A binder for this site on the 4Fe-4S dicluster domain-containing protein from Gemmiger faced a mixed surface: loops in which nonpolar side chains lie among cysteines, charged groups and exposed backbone. Covering such a surface displaces water, which helps at nonpolar atoms but is costly wherever a polar group is left without a partner.

Target sequence: MLANAPAHAYRGQCTYCGHCKPCVANLDISMINKFYDLATMQPEVPATVQSHYELLEKTASACIDCHACESRCPFGVKIAERMKKTAELFGC

Starting antibody Fv: VH: QITLKESGPTLVKPTQTLTLTCTFSGFSLDTSRRGLSWIRQPPGKALEWLASIHSRGNKVYNPSLKSRLTVTKDTSKNQVVLTMTNMDPVDTATYYCAREDRTHLDYWGQGTLVTVSS VL: DIQMTQSPSSLSTSVGDRVTITCRASQDIQNNLAWYQQKPGKAPKLLIYDATKLQSGVASRFSGSGSGTDFTFTISSLQPEDVATYFCQQHTIFPWTFGQGTKLEIK

Computed backbone of the complex, before any changes:
């Protein structure tokens, strides 16, 4: 549980705390970022990570690029950019 | 400077399809944080959001009307088109397009009254 | 869907009076609330977004407050040109939803 960690200790890193909620497009940003972080631990996206990611009700491609969530992130994550990168990585 | 204008038929018969065009200037929908919403207002009633289209091409529809709505954009012409099928007299309203800045509606067109009647 | 309940439905006051309109969301919308002014025959005009932020070019007599589910719109000193219908709107999650409006008149 990193929800109460000092913000400056994790600058730019998603701690999956959920403070970015709610997303206007109803993305589960924390879960999507977990998939991104797991997928980028390997040179290629593992097939099991890909298939489970695709089961999300809303994948990163549903991000509307509004940036509203970023004002609520205590760690300064560039969430809209991350959603774009995630959509490119997984194809959705 | 920033302007939006709705155009299309003002009279539609029941069961017909309504097609409305929003022509805008002074901004681009390809810019981050930008979207365009369609909103309607029946005479004397509250505003109702219909659909939005965003910089990344995402389309979002009011769930109560989703089966009847299609929104598309042509950024080279600075236009967004709304199509609404199977029109009914209860759909009589003033239809607006408005710009989304992040998540709020900062500039609106003048609106166009669409009457659905035999 | 988030329901927006506005009160009062109409209001008649005098020039110079302080005007207060309230808006209640059916669930927590944090500060994601906008207020619009709509004069007869015209499109809505954005006055306030994020509950408290004044849109550029809007007179300082207009203000907003609140968070969560209960929000207030205030005109500090009513002017004749403020005769209009005022709407709140949540901008936290699709579908965007609006209050039913408050018709403001001068006695």
């Amino acid at each position: 549980m990193l929800a109460n960690a000092p913000a400056h200790a994790y600058r730019g890193q998603c701690t999956y705390c959920g403070h970015c909620k709610p997303c206007v497009a109803n993305l589960d940003i924390s879960m999507i970022n977990k998939f991104y972080d797991l997928a980028t631990m390997q040179p290629e996206v593992p097939a099991t990570v890909q298939s489970h990611y695709e089961l999300l009700e809303k994948t990163a491609s549903a991000c509307i690029d509004c940036h509203a969530c970023e004002s609520r992130c205590p760690f300064g994550v560039k969430i809209a950019e991350r959603m774009k990168k995630t959509a490119e990585l997984f194809g959705c | 400077q920033i302007t939006l204008k709705e155009s299309g038929p003002t009279l539609v018969k029941p069961t017909q399809t309504l097609t409305l065009t929003c022509t805008f200037s002074g901004f681009s929908l390809d810019t981050s944080r930008r979207g365009l919403s369609w909103i309607r207002q029946p005479p004397g009633k509250a505003l109702e959001w219909l659909a939005s289209i965003h910089s990344r091409g995402n389309k979002v529809y009011n769930p109560s009307l989703k089966s009847r709505l299609t929104v598309t954009k042509d950024t080279s012409k600075n236009q967004v088109v709304l199509t609404m099928t199977n029109m009914d007299p209860v759909d009589t309203a003033t239809y607006y397009c408005a710009r989304e800045d992040r998540t709020h509606l900062d500039y609106w067109g003048q609106g166009t009254l669409v009457t659905v009647s035999s | 869907d988030i329901q927006m309940t506005q009160s009062p439905s109409s209001l008649s006051t005098s020039v110079g009076d302080r005007v207060t309109i309230t808006c209640r969301a059916s669930q927590d919308i944090q500060n994601n609330l906008a207020w619009y002014q709509q004069k007869p025959g015209k499109a809505p005009k954005l006055l306030i977004y994020d509950a408290t932020k004044l849109q550029s070019g809007v007179a300082s007599r207009f203000s907003g407050s609140g968070s969560g589910t209960d929000f207030t719109f205030t005109i500090s000193s009513l002017q004749p040109e403020d005769v209009a219908t005022y709407f709140c709107q949540q901008h936290t999650i699709f579908p965007w939803t609006f209050g039913q409006g408050t018709k403001l008149e001068i006695k």

The prefixes H: and L: mark the binder's heavy and light chains, and unprefixed residues belong to the target. Numbering is sequential along each chain. All structures and binding effects were computed, and none was checked by experiment.

## Round 1: H:His54

The first substitution was lysine in place of H:His54, a CDR-H2 residue that rested against Ile64. Predicted binding trailed far behind that of the starting design. No reliable pose emerged, but a flexible, charged side chain plausibly suited nonpolar Ile64 less well than a ring did.

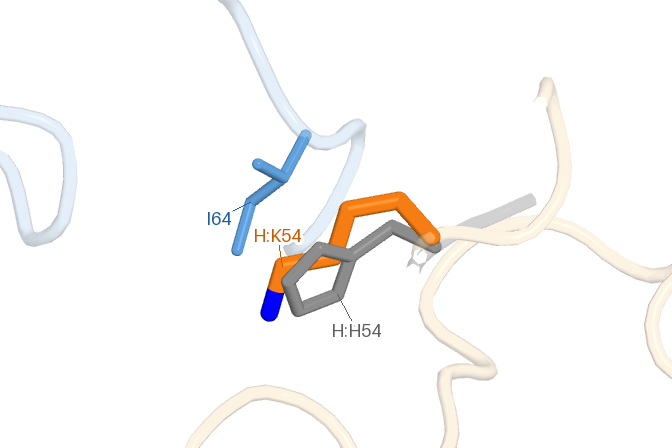
Lysine in place of H:His54, overlaid on the earlier pose, with the old side chain gray, the new one orange and the target's Ile64 blue. Here and below, any dashes link polar atoms that lie close in one sampled model; the description keeps to bonds found in a majority of the models.

## Round 2: L:Phe94

Tryptophan was tried in place of L:Phe94 in CDR-L3, which touched Val24 and Ile64 and shared a backbone hydrogen bond with Val24. The substitution reduced predicted affinity. Tryptophan still contacted and hydrogen-bonded to Val24 but lost Ile64, and L:Ile93 slipped off Val24. The larger ring probably fitted poorly between the two target residues.

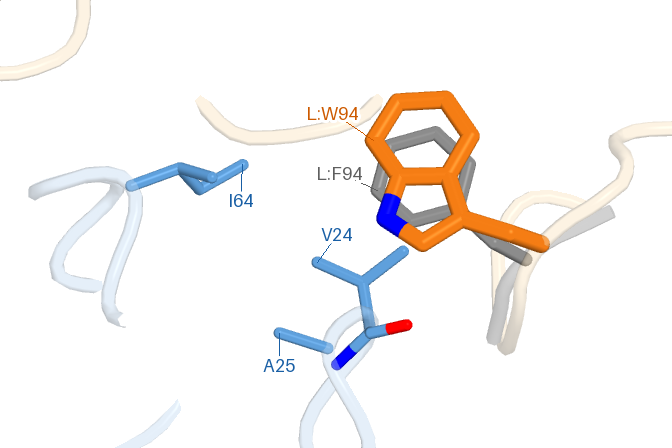
Tryptophan in place of L:Phe94, beside Val24, Ala25 and Ile64.

## Round 3: H:Ser55, L:His91, L:Phe94

This round put threonine in place of H:Ser55 and tyrosine in place of both L:His91 and L:Phe94. The serine only grazed Ile64 and Asp65, and the histidine Val24, whereas the phenylalanine lay against Val24 and Ile64. The predicted result was a large loss. Without a dependable pose, crowding remained only a guess.

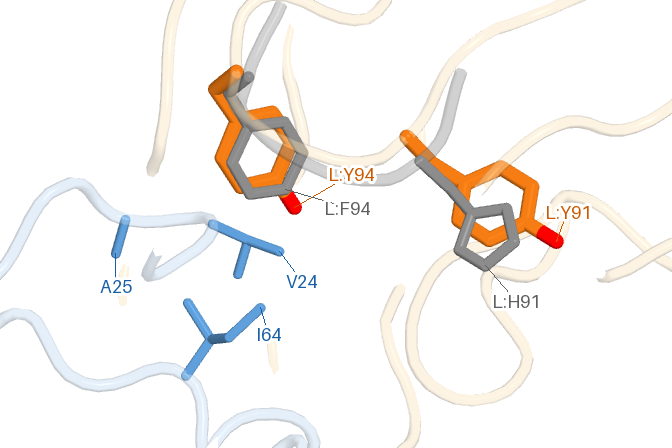
Tyrosines in place of L:Phe94 and L:His91, near Val24, Ala25 and Ile64.

## Round 4: H:Ser32, H:Ser55, H:Arg56

Tyrosines went in place of H:Ser32 and H:Arg56, with threonine in place of the peripheral H:Ser55. H:Ser32 had hydrogen-bonded to Asp65 and His67, while the arginine formed a salt bridge with Asp65 and a hydrogen bond to Ala80's backbone. In the model, the binder became far less sticky. Its placement was uncertain, though removing two partners of Asp65 was a plausible cause.

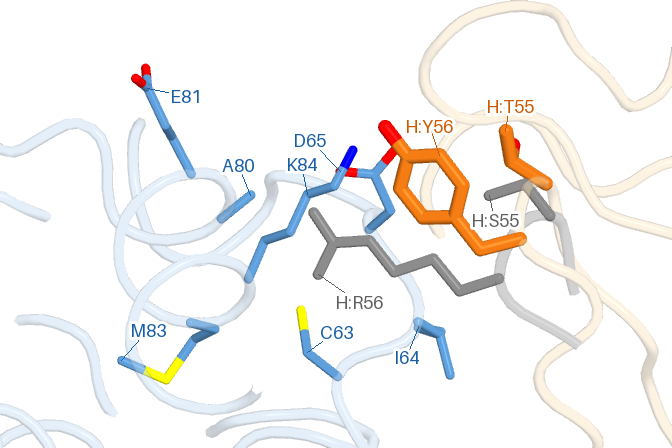
Tyrosine in place of H:Arg56 and threonine in place of H:Ser55, near Ile64, Asp65 and Ala80.

## Round 5: H:Arg33, H:Arg102, L:Phe94

Next came serine in place of H:Arg33, histidine in place of H:Arg102 and methionine in place of L:Phe94, the partner of Val24 and Ile64. H:Arg33 had contacted Cys66 and His67 and bonded backbone to backbone with Asp65; H:Arg102 merely brushed Cys66. Predicted binding resembled that of the starting design, which was retained.

Serine kept only the backbone bond, methionine preserved phenylalanine's contacts and added Ala25, and H:Ser55 gained a hydrogen bond to Asp65. Gains and losses may have cancelled.

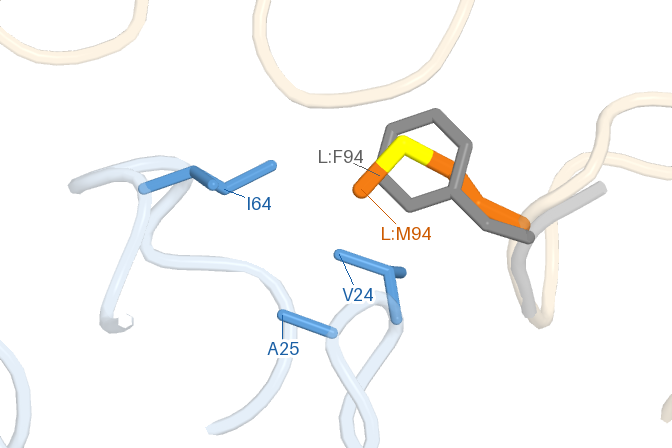
Methionine in place of L:Phe94, beside Val24, Ala25 and Ile64.

## Round 6: H:Arg33, L:Gln30, L:Phe94

Valine in place of H:Arg33 accompanied tryptophan in place of L:Gln30 and glutamate in place of L:Phe94. The old residues had hydrogen-bonded to the backbones of Asp65, Lys21 and Val24, respectively. The substitutions sharply reduced predicted affinity. No trustworthy pose resulted, but burying glutamate's charge between Val24 and Ile64 could have contributed.

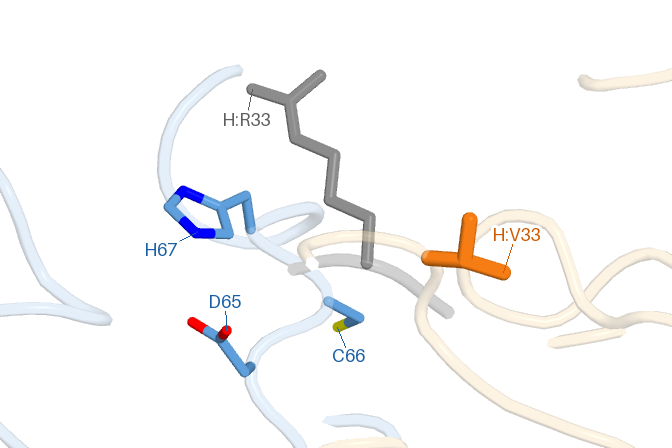
Valine in place of H:Arg33, overlaid on the earlier pose beside Asp65, Cys66 and His67.

## Round 7: H:Arg56, H:Arg102, L:Thr92

Valines went in place of H:Arg56 and L:Thr92, and isoleucine in place of H:Arg102. H:Arg56 had paired with Asp65, while L:Thr92 skimmed Pro22 through Val24 and H:Arg102 skimmed Cys66. The binding prediction was a heavy loss. The complex could not be modelled reliably, although the missing salt bridge was a reasonable suspect.

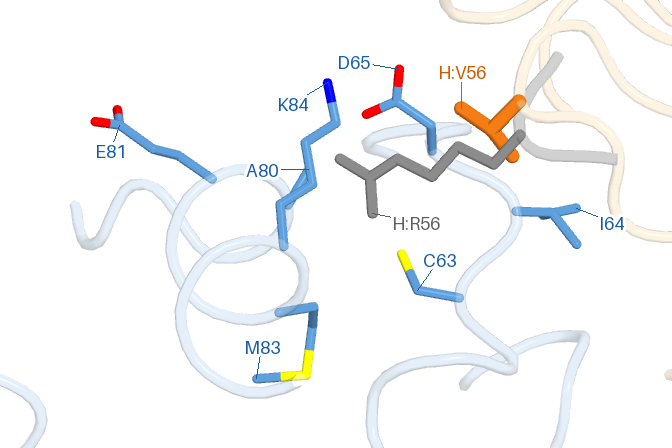
Valine in place of H:Arg56, near Asp65, Ala80 and Lys84.

## Round 8: H:Thr103

Still on the starting design, leucine was put in place of H:Thr103, which met Val24 and Cys66 from CDR-H3. The modelled binder became stickier, and the substitution was carried forward. Leucine touched the same residues, while L:Thr92 gained contact with Pro22 and L:Ile93 lost Val24. A larger side chain without a hydroxyl probably covered this nonpolar patch better.

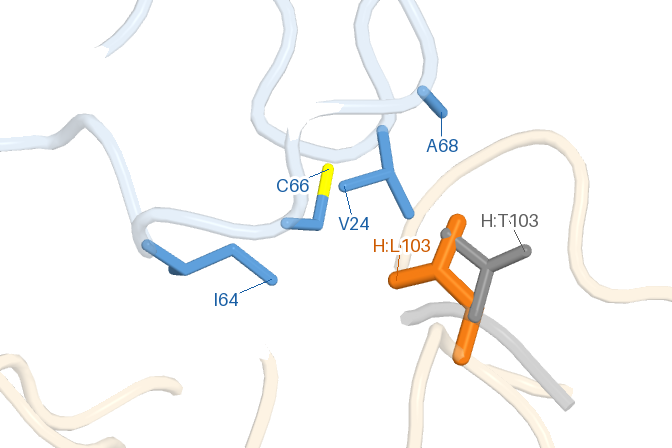
Leucine in place of H:Thr103, beside Val24 and Cys66.

## Round 9: H:Arg33, H:Asn58, H:Val60

This round combined glycine in place of H:Arg33, serine in place of H:Asn58 and phenylalanine in place of H:Val60. The arginine had contacted Asp65 through His67, and the asparagine Ile64 and the backbones of Ser61 and Cys63; the valine had no steady partner. Predicted binding surpassed that of the best design so far, and all three were kept.

Glycine retained only the backbone bond to Asp65, and serine settled against Ala62. Phenylalanine reached Ala25, Ala62 and Ile64, although L:Phe94 lost Ile64. The new ring's nonpolar coverage may have driven the gain, but it was not tested alone.

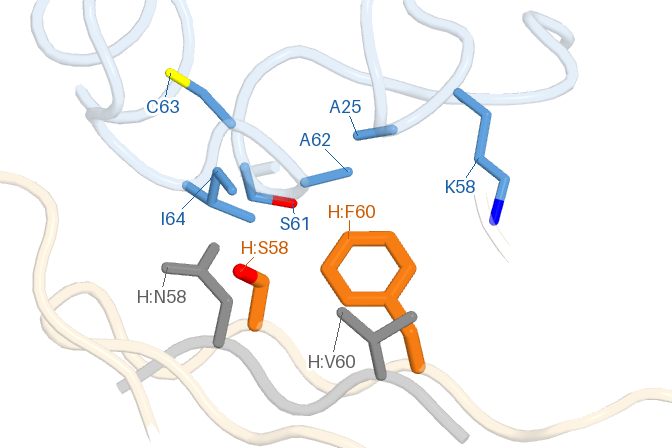
Serine in place of H:Asn58 and phenylalanine in place of H:Val60, near Ala25, Ala62 and Ile64.

## Round 10: H:Arg56, H:Arg102, H:Leu103

Lysine went in place of H:Arg56, which now contacted Asp65, Ala80 and Lys84. With it came serine in place of H:Arg102, now against His67, and glutamine in place of H:Leu103, against Val24 and Cys66. Together they greatly reduced computed affinity.

Lysine kept the salt bridge but lost Ala80 and Lys84, serine lost His67, glutamine lost Cys66, and L:Thr92 left Pro22. Preserving the charge pair apparently could not offset these scattered losses.

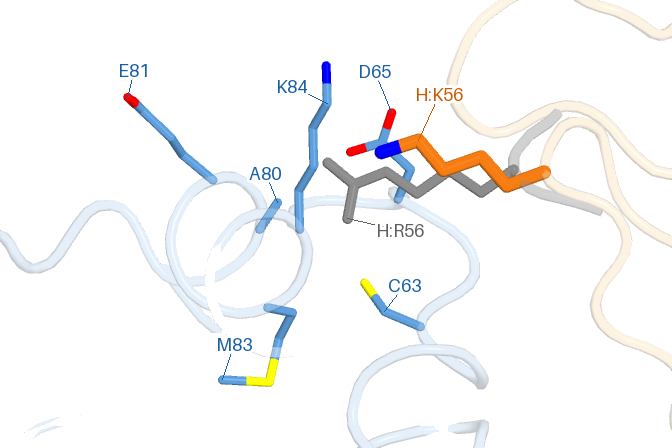
Lysine in place of H:Arg56, near Asp65, Ala80 and Lys84.

## Round 11: H:Ser58, H:Leu103, L:Ile93

The substitutions were valine in place of H:Ser58, serine in place of H:Leu103 and glutamate in place of L:Ile93. The first position had touched Ala62, the second Val24 and Cys66, and the third Asn26. The computed verdict was a large loss.

Valine kept Ala62 and glutamate touched Asn26 and Val24, but serine scarcely reached Val24 and H:Phe60 lost Ala62. Uncovering leucine's patch was a likely contributor.

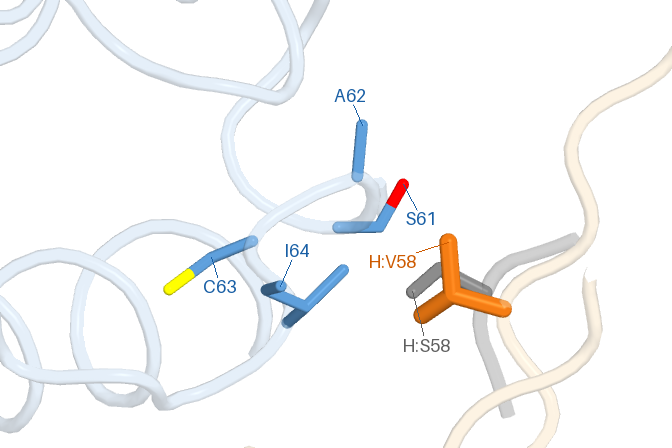
Valine in place of H:Ser58, near Ser61, Ala62 and Ile64.

## Round 12: H:Leu103, L:Gln30, L:Thr92

Serine again went in place of H:Leu103, over Val24 and Cys66, now with tyrosine in place of L:Gln30 and leucine in place of L:Thr92, both against Pro22. The binder was predicted to be much less sticky. Both light-chain replacements still met Pro22, whereas serine only grazed Val24, again implicating the lost leucine without isolating it.

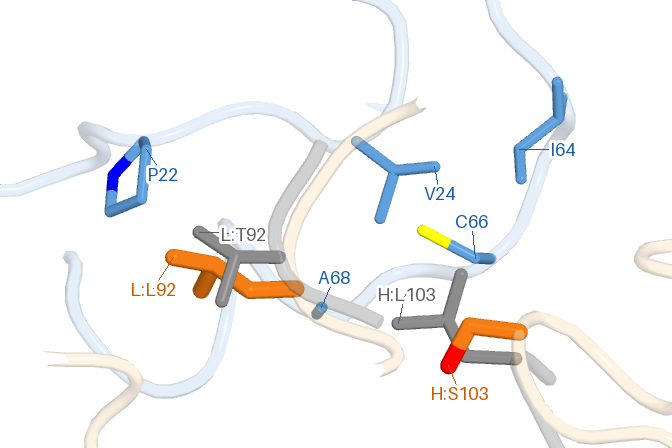
Leucine in place of L:Thr92 and serine in place of H:Leu103, near Pro22, Val24 and Cys66.

## Round 13: H:Glu100, H:Asp101, L:Thr92

Isoleucines went in place of H:Glu100 and L:Thr92, and glutamate in place of H:Asp101. Only the threonine had a steady target contact, with Pro22. Modelled binding exceeded that of the best design so far, and all three were carried forward.

L:Ile92 stayed on Pro22, and neither heavy-chain replacement engaged the target steadily. However, H:Arg102 now lay against Cys66 and hydrogen-bonded to its backbone, and L:Phe94 regained Ile64. The benefit may have come indirectly, through loop positioning.

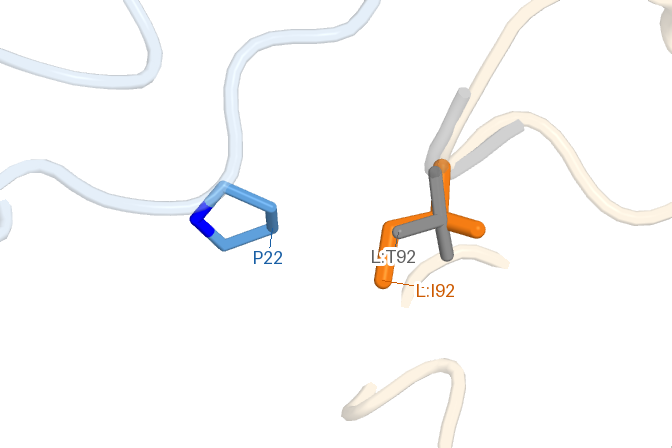
Isoleucine in place of L:Thr92, beside Pro22.

## Round 14: H:Arg56

Glutamine was tried in place of H:Arg56, the partner of Asp65, Ala80 and Lys84. The substitution lowered expected affinity. Glutamine still touched Asp65 and Lys84 but made neither the salt bridge nor the bond to Ala80, suggesting that arginine's polar interactions mattered beyond simple contact.

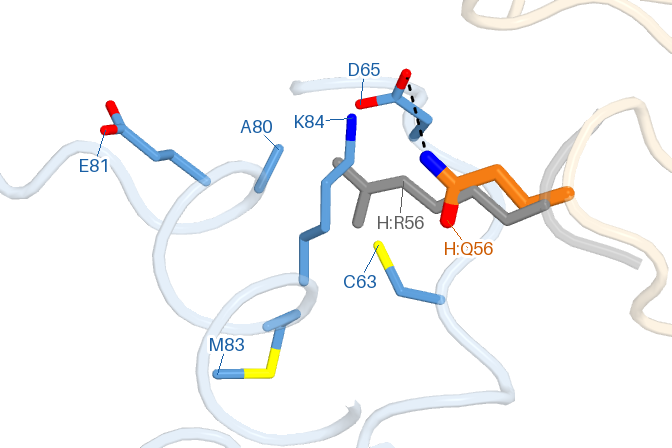
Glutamine in place of H:Arg56, near Asp65, Ala80 and Lys84.

## Round 15: H:Leu103

Phenylalanine went in place of H:Leu103, which spanned Val24 and Cys66. The predicted effect was a steep loss. The ring kept only Cys66, while H:Arg102 lost His67 and L:Phe94 lost Ile64. Nonpolar character was apparently insufficient here, perhaps because a broad, rigid ring displaced its neighbours.

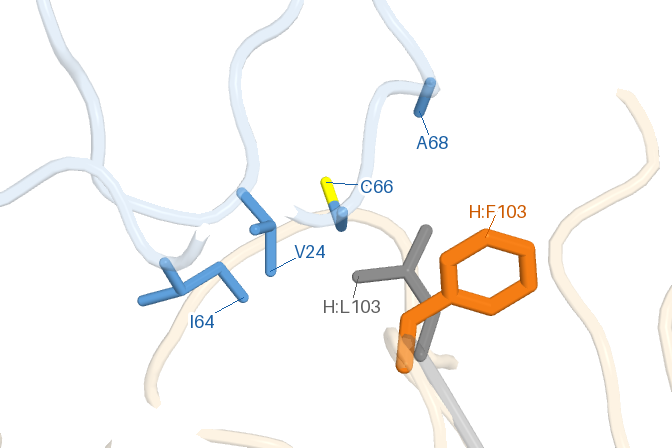
Phenylalanine in place of H:Leu103, near Val24, Ile64 and Cys66.

## Round 16: H:Ser32, H:Ser55, H:Phe60

This round put tyrosine in place of H:Ser32, threonine in place of H:Ser55 and valine in place of H:Phe60. The first serine had hydrogen-bonded to Asp65, the second brushed Ile64 and Asp65, and the ring covered Ala25, Ala62 and Ile64. The changes left the modelled binder far less sticky.

Tyrosine met His67, which H:Arg102 lost, but made no bond to Asp65. Threonine and valine hardly reached the target. Losing both the hydrogen bond and the ring probably contributed.

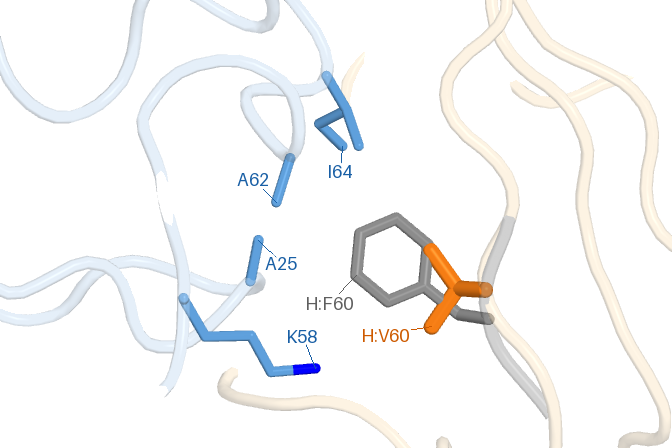
Valine in place of H:Phe60, near Ala25, Ala62 and Ile64.

## The resulting design

The best design overall combined the substitutions of rounds 8, 9 and 13, and was predicted to bind far better than the start.

Final sequence: VH: QITLKESGPTLVKPTQTLTLTCTFSGFSLDTSGRGLSWIRQPPGKALEWLASIHSRGSKFYNPSLKSRLTVTKDTSKNQVVLTMTNMDPVDTATYYCARIERLHLDYWGQGTLVTVSS VL: DIQMTQSPSSLSTSVGDRVTITCRASQDIQNNLAWYQQKPGKAPKLLIYDATKLQSGVASRFSGSGSGTDFTFTISSLQPEDVATYFCQQHIIFPWTFGQGTKLEIK

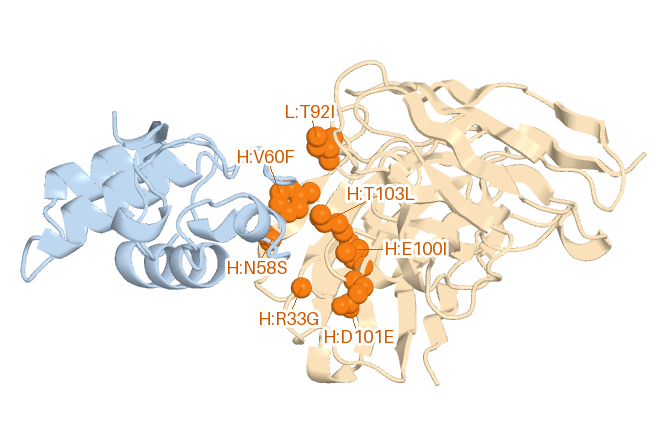
The final complex, with the target pale blue, the binder pale orange and side chains changed from the start as orange spheres.

The predictions favored well-fitted nonpolar side chains over Val24, Ile64 and their neighbours. The clearest case was H:Leu103, which outperformed both threonine and phenylalanine. L:Phe94 did better than tryptophan, though methionine was tolerated in combination, and H:His54 did far better than lysine. H:Phe60 and L:Ile92 were supported only as members of groups, and L:Trp96, against Val24, was never varied.

At Asp65, the predictions favored polar partners: the salt bridge from H:Arg56, possibly the hydrogen bond from H:Ser32, and a backbone bond that even H:Gly33 could supply. They argued against removing that arginine, placing charge beside Ile64, or exchanging H:Leu103 for a polar or bulky aromatic side chain.